Designing a minibinder for a B12-binding domain protein

A tryptophan on one of the target's helices is the landmark of this binding site, which also takes in neighbouring helices and several loops. The target is a B12-binding domain-containing protein from Alphaproteobacteria, and the binder is a three-helix protein of 66 residues. All structures and binding effects here are computed, not measured.

Target sequence: MVSVRGQDSATVKQEHFDHFMQAISTDAVFDPVALVDAMAARRLDATTVALRYVPEAARCLGERWLADQISFVDVTVCTERLHGVVRRVDELLDDPSKVLGPSALILVAEAEQHTLGAFVLALHLRAAGFSAVARIAPVASELTQVMASNRFDLALVSLGCTAALGSGAGLVRTLRLLSRGDLCIFVGGAIPVSDERLLAETGADRALRDVSALLAEYGACVAARELDRSARKAVSLRRKSVAKGDGVEA

Starting binder: MFLAGFSSEERRLVRELLREYREEKKKNSNPEEQHRLLMKHLERASRSGFTEEQIDIVAFFMEFFF

Structure prediction before any mutation:
Amino acid sequence: MVSVRGQDSATVKQEHFDHFMQAISTDAVFDPVALVDAMAARRLDATTVALRYVPEAARCLGERWLADQISFVDVTVCTERLHGVVRRVDELLDDPSKVLGPSALILVAEAEQHTLGAFVLALHLRAAGFSAVARIAPVASELTQVMASNRFDLALVSLGCTAALGSGAGLVRTLRLLSRGDLCIFVGGAIPVSDERLLAETGADRALRDVSALLAEYGACVAARELDRSARKAVSLRRKSVAKGDGVEA
Amino acid sequence: MFLAGFSSEERRLVRELLREYREEKKKNSNPEEQHRLLMKHLERASRSGFTEEQIDIVAFFMEFFF
């Protein structure tokens, strides 16, 4: 379970969680807008709902399903309702006036039913101060348009299976061609390859397997780019010094 | 949608596989070992005859629920 940094009372409060579970388990028409609003009335902001209550609800649904307390159909219905909650929170936090932090692009390498993961990752990025855009299996023209219309500091390429390594590598190559070398490119996913192989085959800067490592890995990537920039500057200064100082040696 | 066509027997097999994964994951806090456990159980699903689409759904269950 990933916890949000800096929230000491990040634990889910049982009273509010019971209400949340009752709402997603309703036999009536489910309304994620109403549920998010009800949680806000309990002083639980949209980010807390999506990043704390939704994962705990997912864990609870899984346990109930494994214990034969709810059916497979019930689990899938409740999970779709959790998708609706996360989508609603994403809508609420999609605020163009908050474009002061770094910018992230999330790419899912192949079309899959796992688009929830991209939205959850976007919410984690927004909680960390990023603006975030997600695209599912974009063709090259779509990616060109997104990169032309936006400046990104970070791209995350999500791979759902080993067969997606080729598609992932293609996305990384396209990102490199479209960026001017300032983009950190991460690759991740539940695939049965080592981080070393993942990086070698895709050409990404870093492998990310756990969202809790995101900020540390981004910081390391930024630091590495600063070191490379400083090294190029030092080489340029030596070339200027040699050109001006020919014949000045002792 | 992950309401993919799982038969009643396939749903039972998925639950048994997920129980075993959960118990083994609880015994390991090392993320690298947890990743290996996930891959081990996905390989078991493949050997049990699940399609690639079904295996993707099982992987989603492992990541989302546990």

Each step mutates the current lead, meaning the best binder so far. Mutations carry forward only when the variant becomes the lead.

1. Q: Good or bad for binding: glutamate 63 to alanine with phenylalanine 64 to tryptophan? In the binder's third helix, Glu63 touches target Ala190, and Phe64 sits among target Ala58, Thr79, Leu82 and Leu116. A: Very bad, by prediction. The variant cannot be placed reliably on the target. Tryptophan may be too bulky for that pocket, though losing the glutamate could also matter.

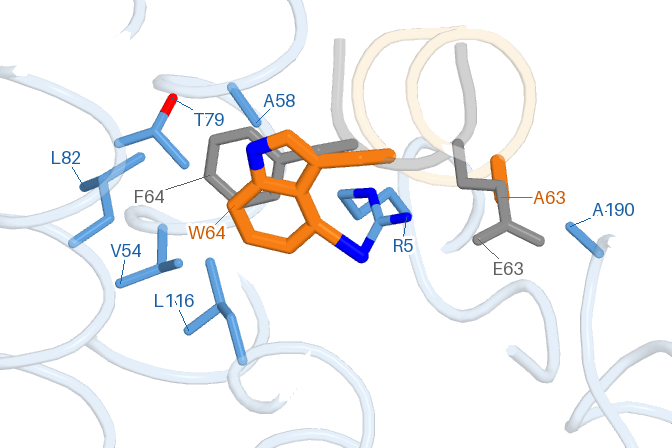
Phenylalanine 64 to tryptophan and glutamate 63 to alanine near target Ala58, Leu116 and Ala190, with old side chains gray, new ones orange and target residues blue. Throughout, dashed lines are the polar contacts of just the one model drawn; the discussion ignores those that don't recur across predictions.

2. Q: Is the variant with phenylalanine 2 to asparagine and arginine 15 to aspartate a stronger binder? Phe2, in the binder's opening loop, touches target Thr76 and Thr79; first-helix Arg15 lies against target Trp65 and Leu66 and forms a salt bridge with Asp68. A: No, it is predicted to be far weaker. No dependable binding mode emerges. Aspartate probably repels target Asp68, and asparagine offers little nonpolar surface.

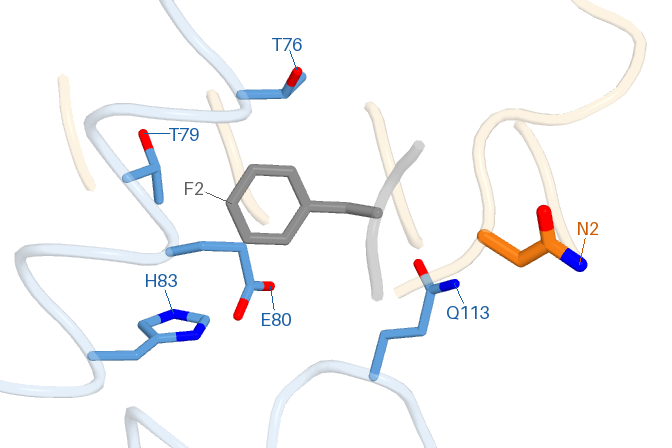
Phenylalanine 2 to asparagine, overlaid on the earlier pose near target Thr76 and Thr79.

3. Q: Does combining arginine 11 to glutamate, aspartate 56 to glutamine, glutamate 63 to phenylalanine and phenylalanine 64 to tyrosine reduce binding? Binder Arg11, in the first helix, touches target Phe72; in the third, Asp56 grazes target Cys161, Glu63 meets target Ala190 and Phe64 fills its pocket. A: Yes, it sharply reduces predicted binding. With four mutations and no trustworthy structure, the cause stays open.

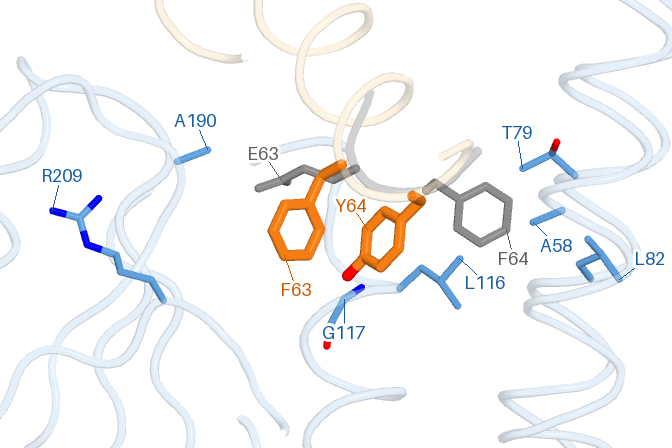
Phenylalanine 64 to tyrosine and glutamate 63 to phenylalanine, overlaid on the earlier pose near target Thr79, Leu116 and Ala190.

4. Q: How would arginine 15 to lysine with phenylalanine 65 to tyrosine change the interaction? Binder Arg15 pairs with target Asp68, and Phe65, ending the third helix, rests on target Ala58, Gly62 and Val75. A: It is predicted to strengthen it, and this becomes the current lead. Binder Tyr65 keeps those contacts, adds target Leu61 and hydrogen-bonds to target Thr79. Binder Lys15 retains the salt bridge and hydrogen-bonds to the backbone of target Trp65. Either new bond could contribute.

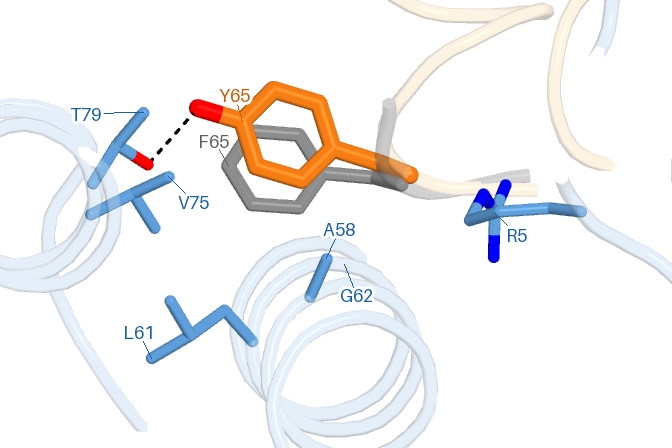
Phenylalanine 65 to tyrosine among target Ala58, Leu61, Gly62, Val75 and Thr79.

5. Q: Good or bad for binding: aspartate 56 to asparagine with tyrosine 65 to aspartate? Binder Asp56 touches target Cys161 and hydrogen-bonds to the Thr162 backbone, while binder Tyr65 occupies the pocket by target Val75. A: Very bad in the model, which settles on no clear placement. Putting a charge where a ring meets largely nonpolar surface is a likely cause.

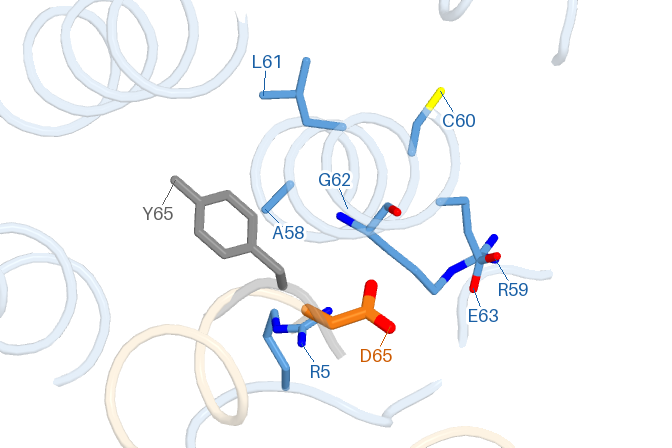
Tyrosine 65 to aspartate, overlaid on the earlier pose near target Ala58, Leu61 and Gly62.

6. Q: Is the variant with phenylalanine 61 to tryptophan and phenylalanine 64 to tyrosine a stronger binder? From the third helix, Phe61 contacts target Trp65 and Phe72, and Phe64 contacts target Ala58, Thr79 and Leu116. A: No, it is expected to bind about as well, so the lead stays. Both rings keep their partners, and binder Trp61 adds target Val75. Tyrosine at 64 thus seems unlikely to explain step 3 alone.

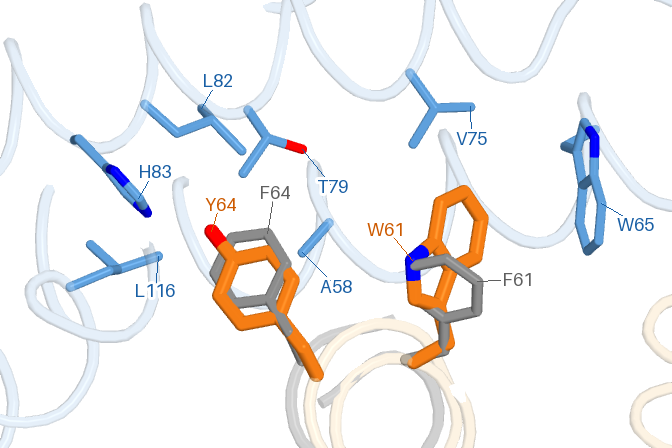
Phenylalanine 64 to tyrosine and phenylalanine 61 to tryptophan beside target Trp65, Val75, Thr79 and Leu116.

7. Q: Does proline 31 to aspartate with glutamate 63 to methionine reduce binding? Pro31, in the binder's second helix, touches target Asp210, and binder Glu63 touches target Ala190. A: Yes, it reduces computed binding. Binder Asp31 sits close to target Asp210, and the two negative charges probably repel. Binder Met63 keeps target Ala190 and adds Gly189, but its own effect is unclear.

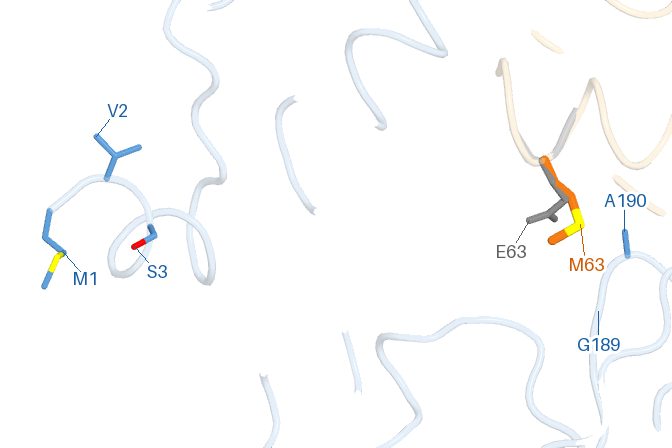
Glutamate 63 to methionine beside target Gly189 and Ala190.

8. Q: How would phenylalanine 60 to asparagine with phenylalanine 66 to glutamine change the interaction? Third-helix Phe60 lies against target Gln113 and His114, and the binder's terminal Phe66 covers target Gly62 and Leu66. A: It would weaken it, by prediction. Binder Asn60 keeps target His114 and hydrogen-bonds to the Gly160 backbone, but binder Gln66 only brushes target Arg59. The new bond apparently cannot make up for lost nonpolar packing.

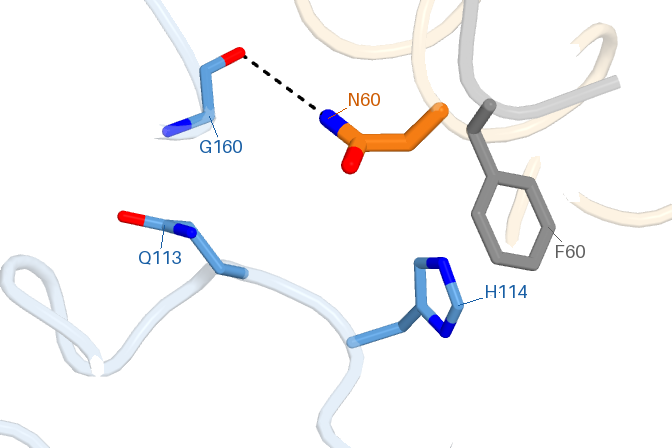
Phenylalanine 60 to asparagine near target Gln113, His114 and Gly160.

9. Q: Good or bad for binding: histidine 35 to leucine, methionine 39 to tyrosine, aspartate 56 to isoleucine and phenylalanine 60 to arginine? In the second helix, His35 touches target Arg209 and Met39 touches target Ile191, Pro192 and Val193. Binder Asp56 bonds to target Thr162, and Phe60 meets target Gln113 and His114. A: Bad, as modelled. Binder Leu35 and Tyr39 make no lasting contact, Ile56 loses the hydrogen bond, and Arg60 keeps only target Gln113. Together they seem to loosen the hold on the target's loops.

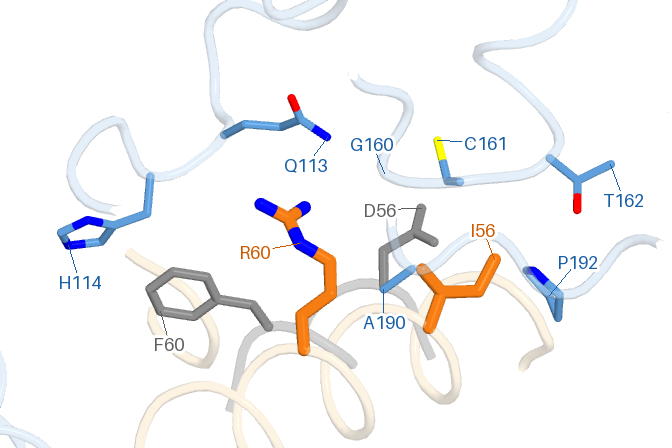
Aspartate 56 to isoleucine and phenylalanine 60 to arginine near target Gln113, His114, Cys161 and Thr162.

10. Q: Is the variant with phenylalanine 2 to leucine, arginine 11 to methionine, glutamate 52 to glutamine and glutamate 63 to aspartate a stronger binder? Binder Phe2 touches target Phe72 and Gln113, while binder Arg11 has no regular partner. Third-helix Glu52 and Glu63 touch target Thr162 and Ala190, respectively. A: Yes, it is predicted to be stronger and becomes the current lead. Binder Met11 reaches target Trp65 and Gln52 hydrogen-bonds to target Thr162, while Leu2 keeps target Phe72 and Asp63 keeps target Ala190. The added packing and bond plausibly help, though no mutation is tested alone.

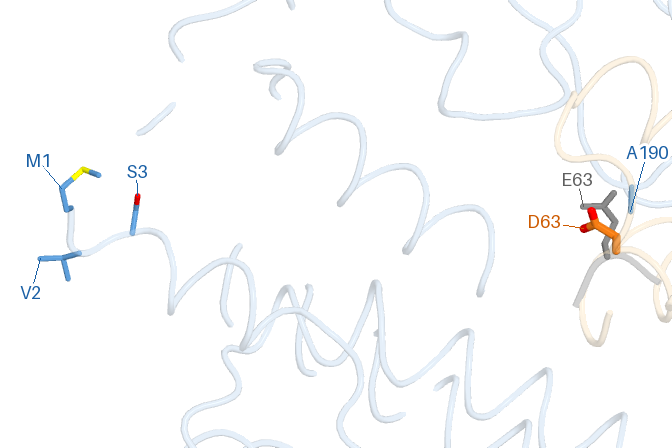
Glutamate 63 to aspartate near target Met1, Val2, Ser3 and Ala190.

11. Q: Does leucine 2 to phenylalanine with tyrosine 65 to phenylalanine reduce binding? Binder Leu2 touches target Phe72, and Tyr65 hydrogen-bonds to target Thr79. A: Yes, predicted binding falls. Binder Phe2 shifts to target Thr76, and Phe65 keeps the ring's contacts but lacks the bond. Alongside step 4, this suggests the hydroxyl is useful, although position 2 may share responsibility.

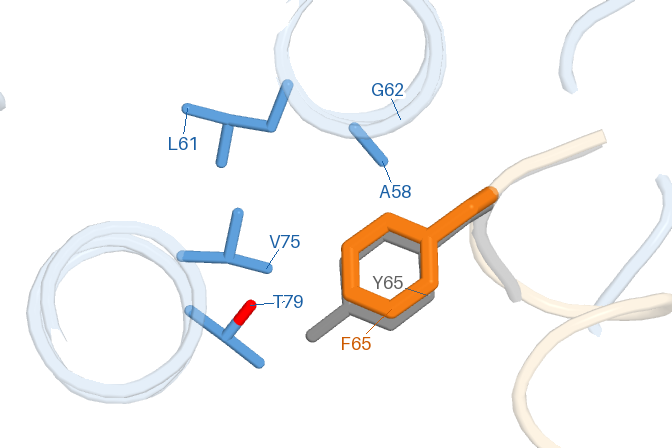
Tyrosine 65 to phenylalanine among target Ala58, Leu61, Val75 and Thr79.

12. Q: How would leucine 18 to histidine, arginine 22 to asparagine, phenylalanine 61 to leucine and phenylalanine 64 to valine change the interaction? In the first helix, Leu18 touches target Trp65 and Leu66, and Arg22 forms a salt bridge with target Glu63. Binder Phe61 meets target Trp65 and Phe72, and binder Phe64 sits by target Leu116. A: It is expected to weaken it greatly. No reliable complex results, perhaps because two rings, a nonpolar contact and a charge pair go at once.

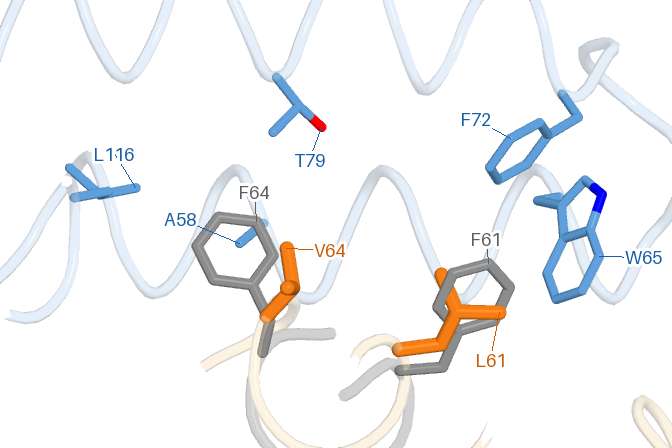
Phenylalanine 64 to valine and phenylalanine 61 to leucine, overlaid on the earlier pose near target Trp65, Phe72 and Leu116.

13. Q: Good or bad for binding: leucine 3 to threonine with leucine 42 to isoleucine? Leu3, in the opening loop, touches target Trp65 and Phe72, and second-helix Leu42 touches target Pro192. A: Neither good nor bad by prediction, so the lead is unchanged. Binder Ile42 keeps its partner, while Thr3 keeps only target Phe72. Binder Met11 now also reaches that ring, which may compensate.

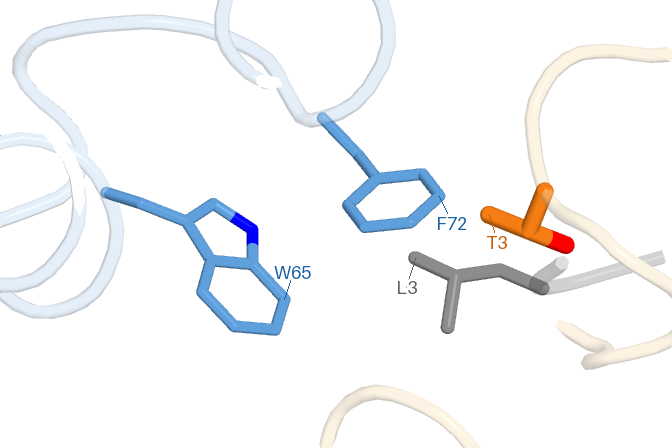
Leucine 3 to threonine beside target Trp65 and Phe72.

14. Q: Is the variant with methionine 39 to leucine and tyrosine 65 to leucine a stronger binder? Binder Met39 rests on target Pro192 and Val193, and Tyr65 fills its pocket, bonded to target Thr79. A: No, it is modelled as weaker. Binder Leu39 keeps both partners, but Leu65 loses target Leu61, Val75 and Thr79 while gaining Trp65. Binder Gln52 and Asp56 also lose hydrogen bonds to target Thr162. Leucine probably lacks the reach that position 65 needs.

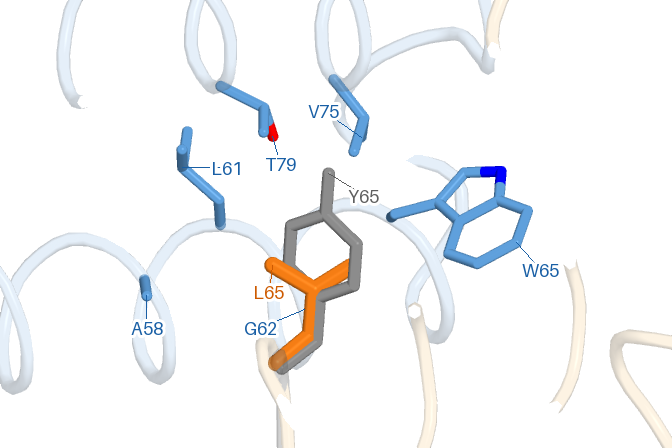
Tyrosine 65 to leucine among target Leu61, Trp65, Val75 and Thr79.

15. Q: Does leucine 18 to glycine with phenylalanine 66 to tyrosine reduce binding? Binder Leu18 touches target Trp65 and Leu66, and binder Phe66 covers target Gly62 and Leu66. A: Yes, computed binding drops steeply. Binder Gly18 scarcely reaches target Leu66, and Tyr66 loses target Gly62. Glycine removes a nonpolar side chain and tends to destabilize helices, making it the likelier cause.

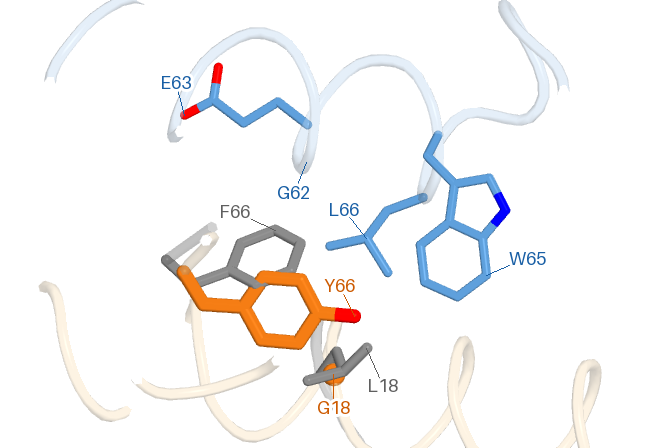
Phenylalanine 66 to tyrosine and leucine 18 to glycine near target Gly62, Trp65 and Leu66.

16. Q: How would leucine 3 to phenylalanine with phenylalanine 66 to leucine change the interaction? Binder Leu3 lies against target Trp65 and Phe72, and binder Phe66 against target Gly62 and Leu66. A: It would strengthen it, by prediction, and this becomes the current lead. Binder Phe3 keeps both aromatic partners, and the new leucine touches only target Leu66. Binder Arg19 gains a salt bridge with target Asp68, although Lys25 nears the like-charged target Arg5 and His35 leaves target Arg209. Ring-to-ring packing and the added bridge may explain the gain.

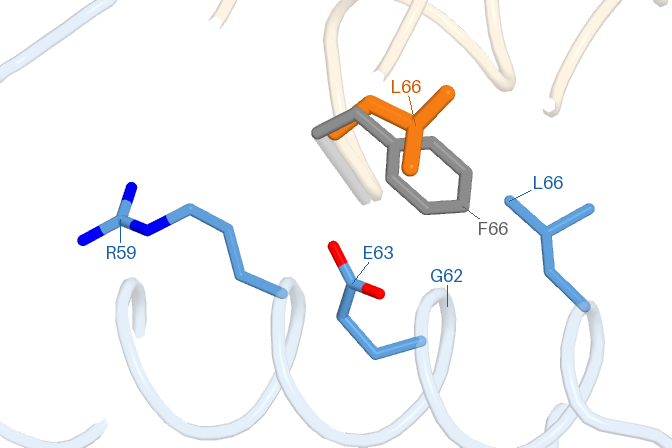
Phenylalanine 66 to leucine near target Gly62, Glu63 and Leu66.

17. Q: Good or bad for binding: lysine 15 to leucine with leucine 18 to valine? Both binder residues touch target Trp65 and Leu66, and the lysine also bonds to target Asp68 and the Trp65 backbone. A: Very bad, as computed, with no convincing bound arrangement. Leucine can make neither of the lysine's polar bonds, and valine may be too short and less suited to a helix.

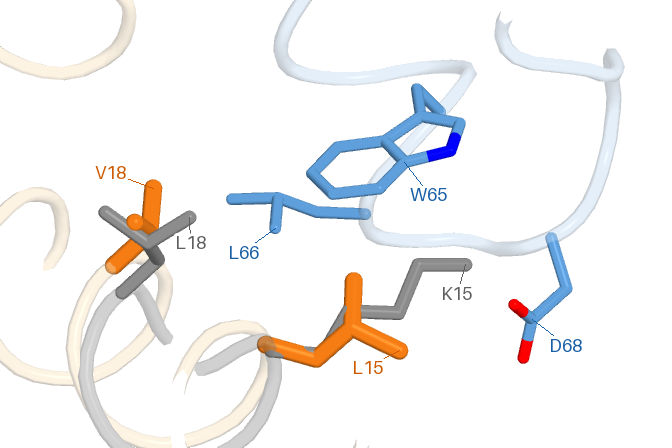
Lysine 15 to leucine and leucine 18 to valine, overlaid on the earlier pose near target Trp65, Leu66 and Asp68.

18. Q: Is the variant with methionine 1 to glutamine and leucine 66 to tryptophan a stronger binder? At the binder's two ends, Met1 touches target Phe72 and Val73, and the leucine touches target Leu66. A: No, it is predicted to be weaker. Binder Trp66 adds target Arg59 and Glu63, but Gln1 loses target Val73. Binder Arg19 loses its salt bridge, Leu18 leaves target Leu66 and Phe64 leaves target Ala58. The large ring may nudge the interface out of register.

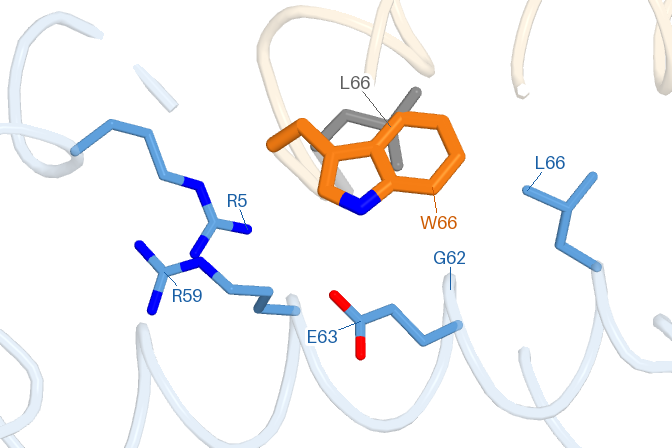
Leucine 66 to tryptophan near target Arg59, Glu63 and Leu66.

The best design overall comes from step 16. It is predicted to bind far better than the starting binder, and its interface is modelled with confidence. It carries Lys15 and Tyr65 from step 4; Leu2, Met11, Gln52 and Asp63 from step 10; and Phe3 and Leu66 from step 16.

Final binder: MLFAGFSSEEMRLVKELLREYREEKKKNSNPEEQHRLLMKHLERASRSGFTQEQIDIVAFFMDFYL

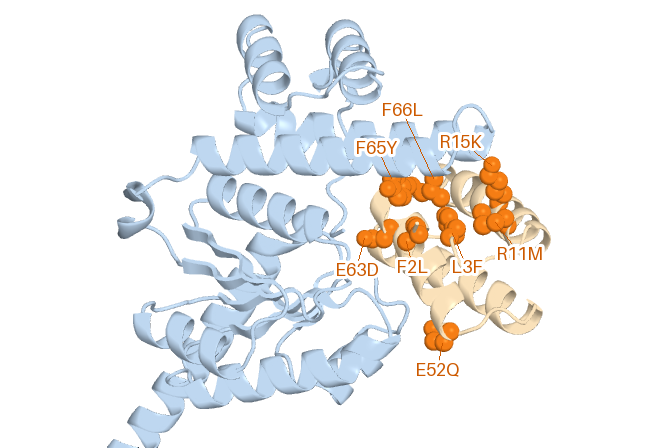
The final complex, with the target pale blue, the binder pale orange and side chains that differ from the start as orange spheres.

What does this target want from a binder? Since mutations always come in groups here, each preference is an inference. The predictions favor nonpolar cover for target Trp65, Leu66 and Phe72, supplied by binder positions 1 to 3, Met11, Leu18, an aromatic ring at 61 and leucine at 66. They favor tyrosine at binder position 65, where it can bond to target Thr79, and phenylalanine or tyrosine at 64. Around that core, they favor positive side chains at binder positions 15, 19 and 22, facing target Asp68 and Glu63. Against the target's loop region, they favor binder Met39 and Phe60 for packing, with Gln52 and Asp56 hydrogen-bonding to target Thr162.

The predictions disfavor designs that place an acid beside target Asp68 or Asp210, shrink binder Leu18, or strip the rings from binder positions 60, 61, 64 and 65. Extra bulk is no sure help either, as the variants with tryptophan at 64 or 66 are both predicted to bind more weakly.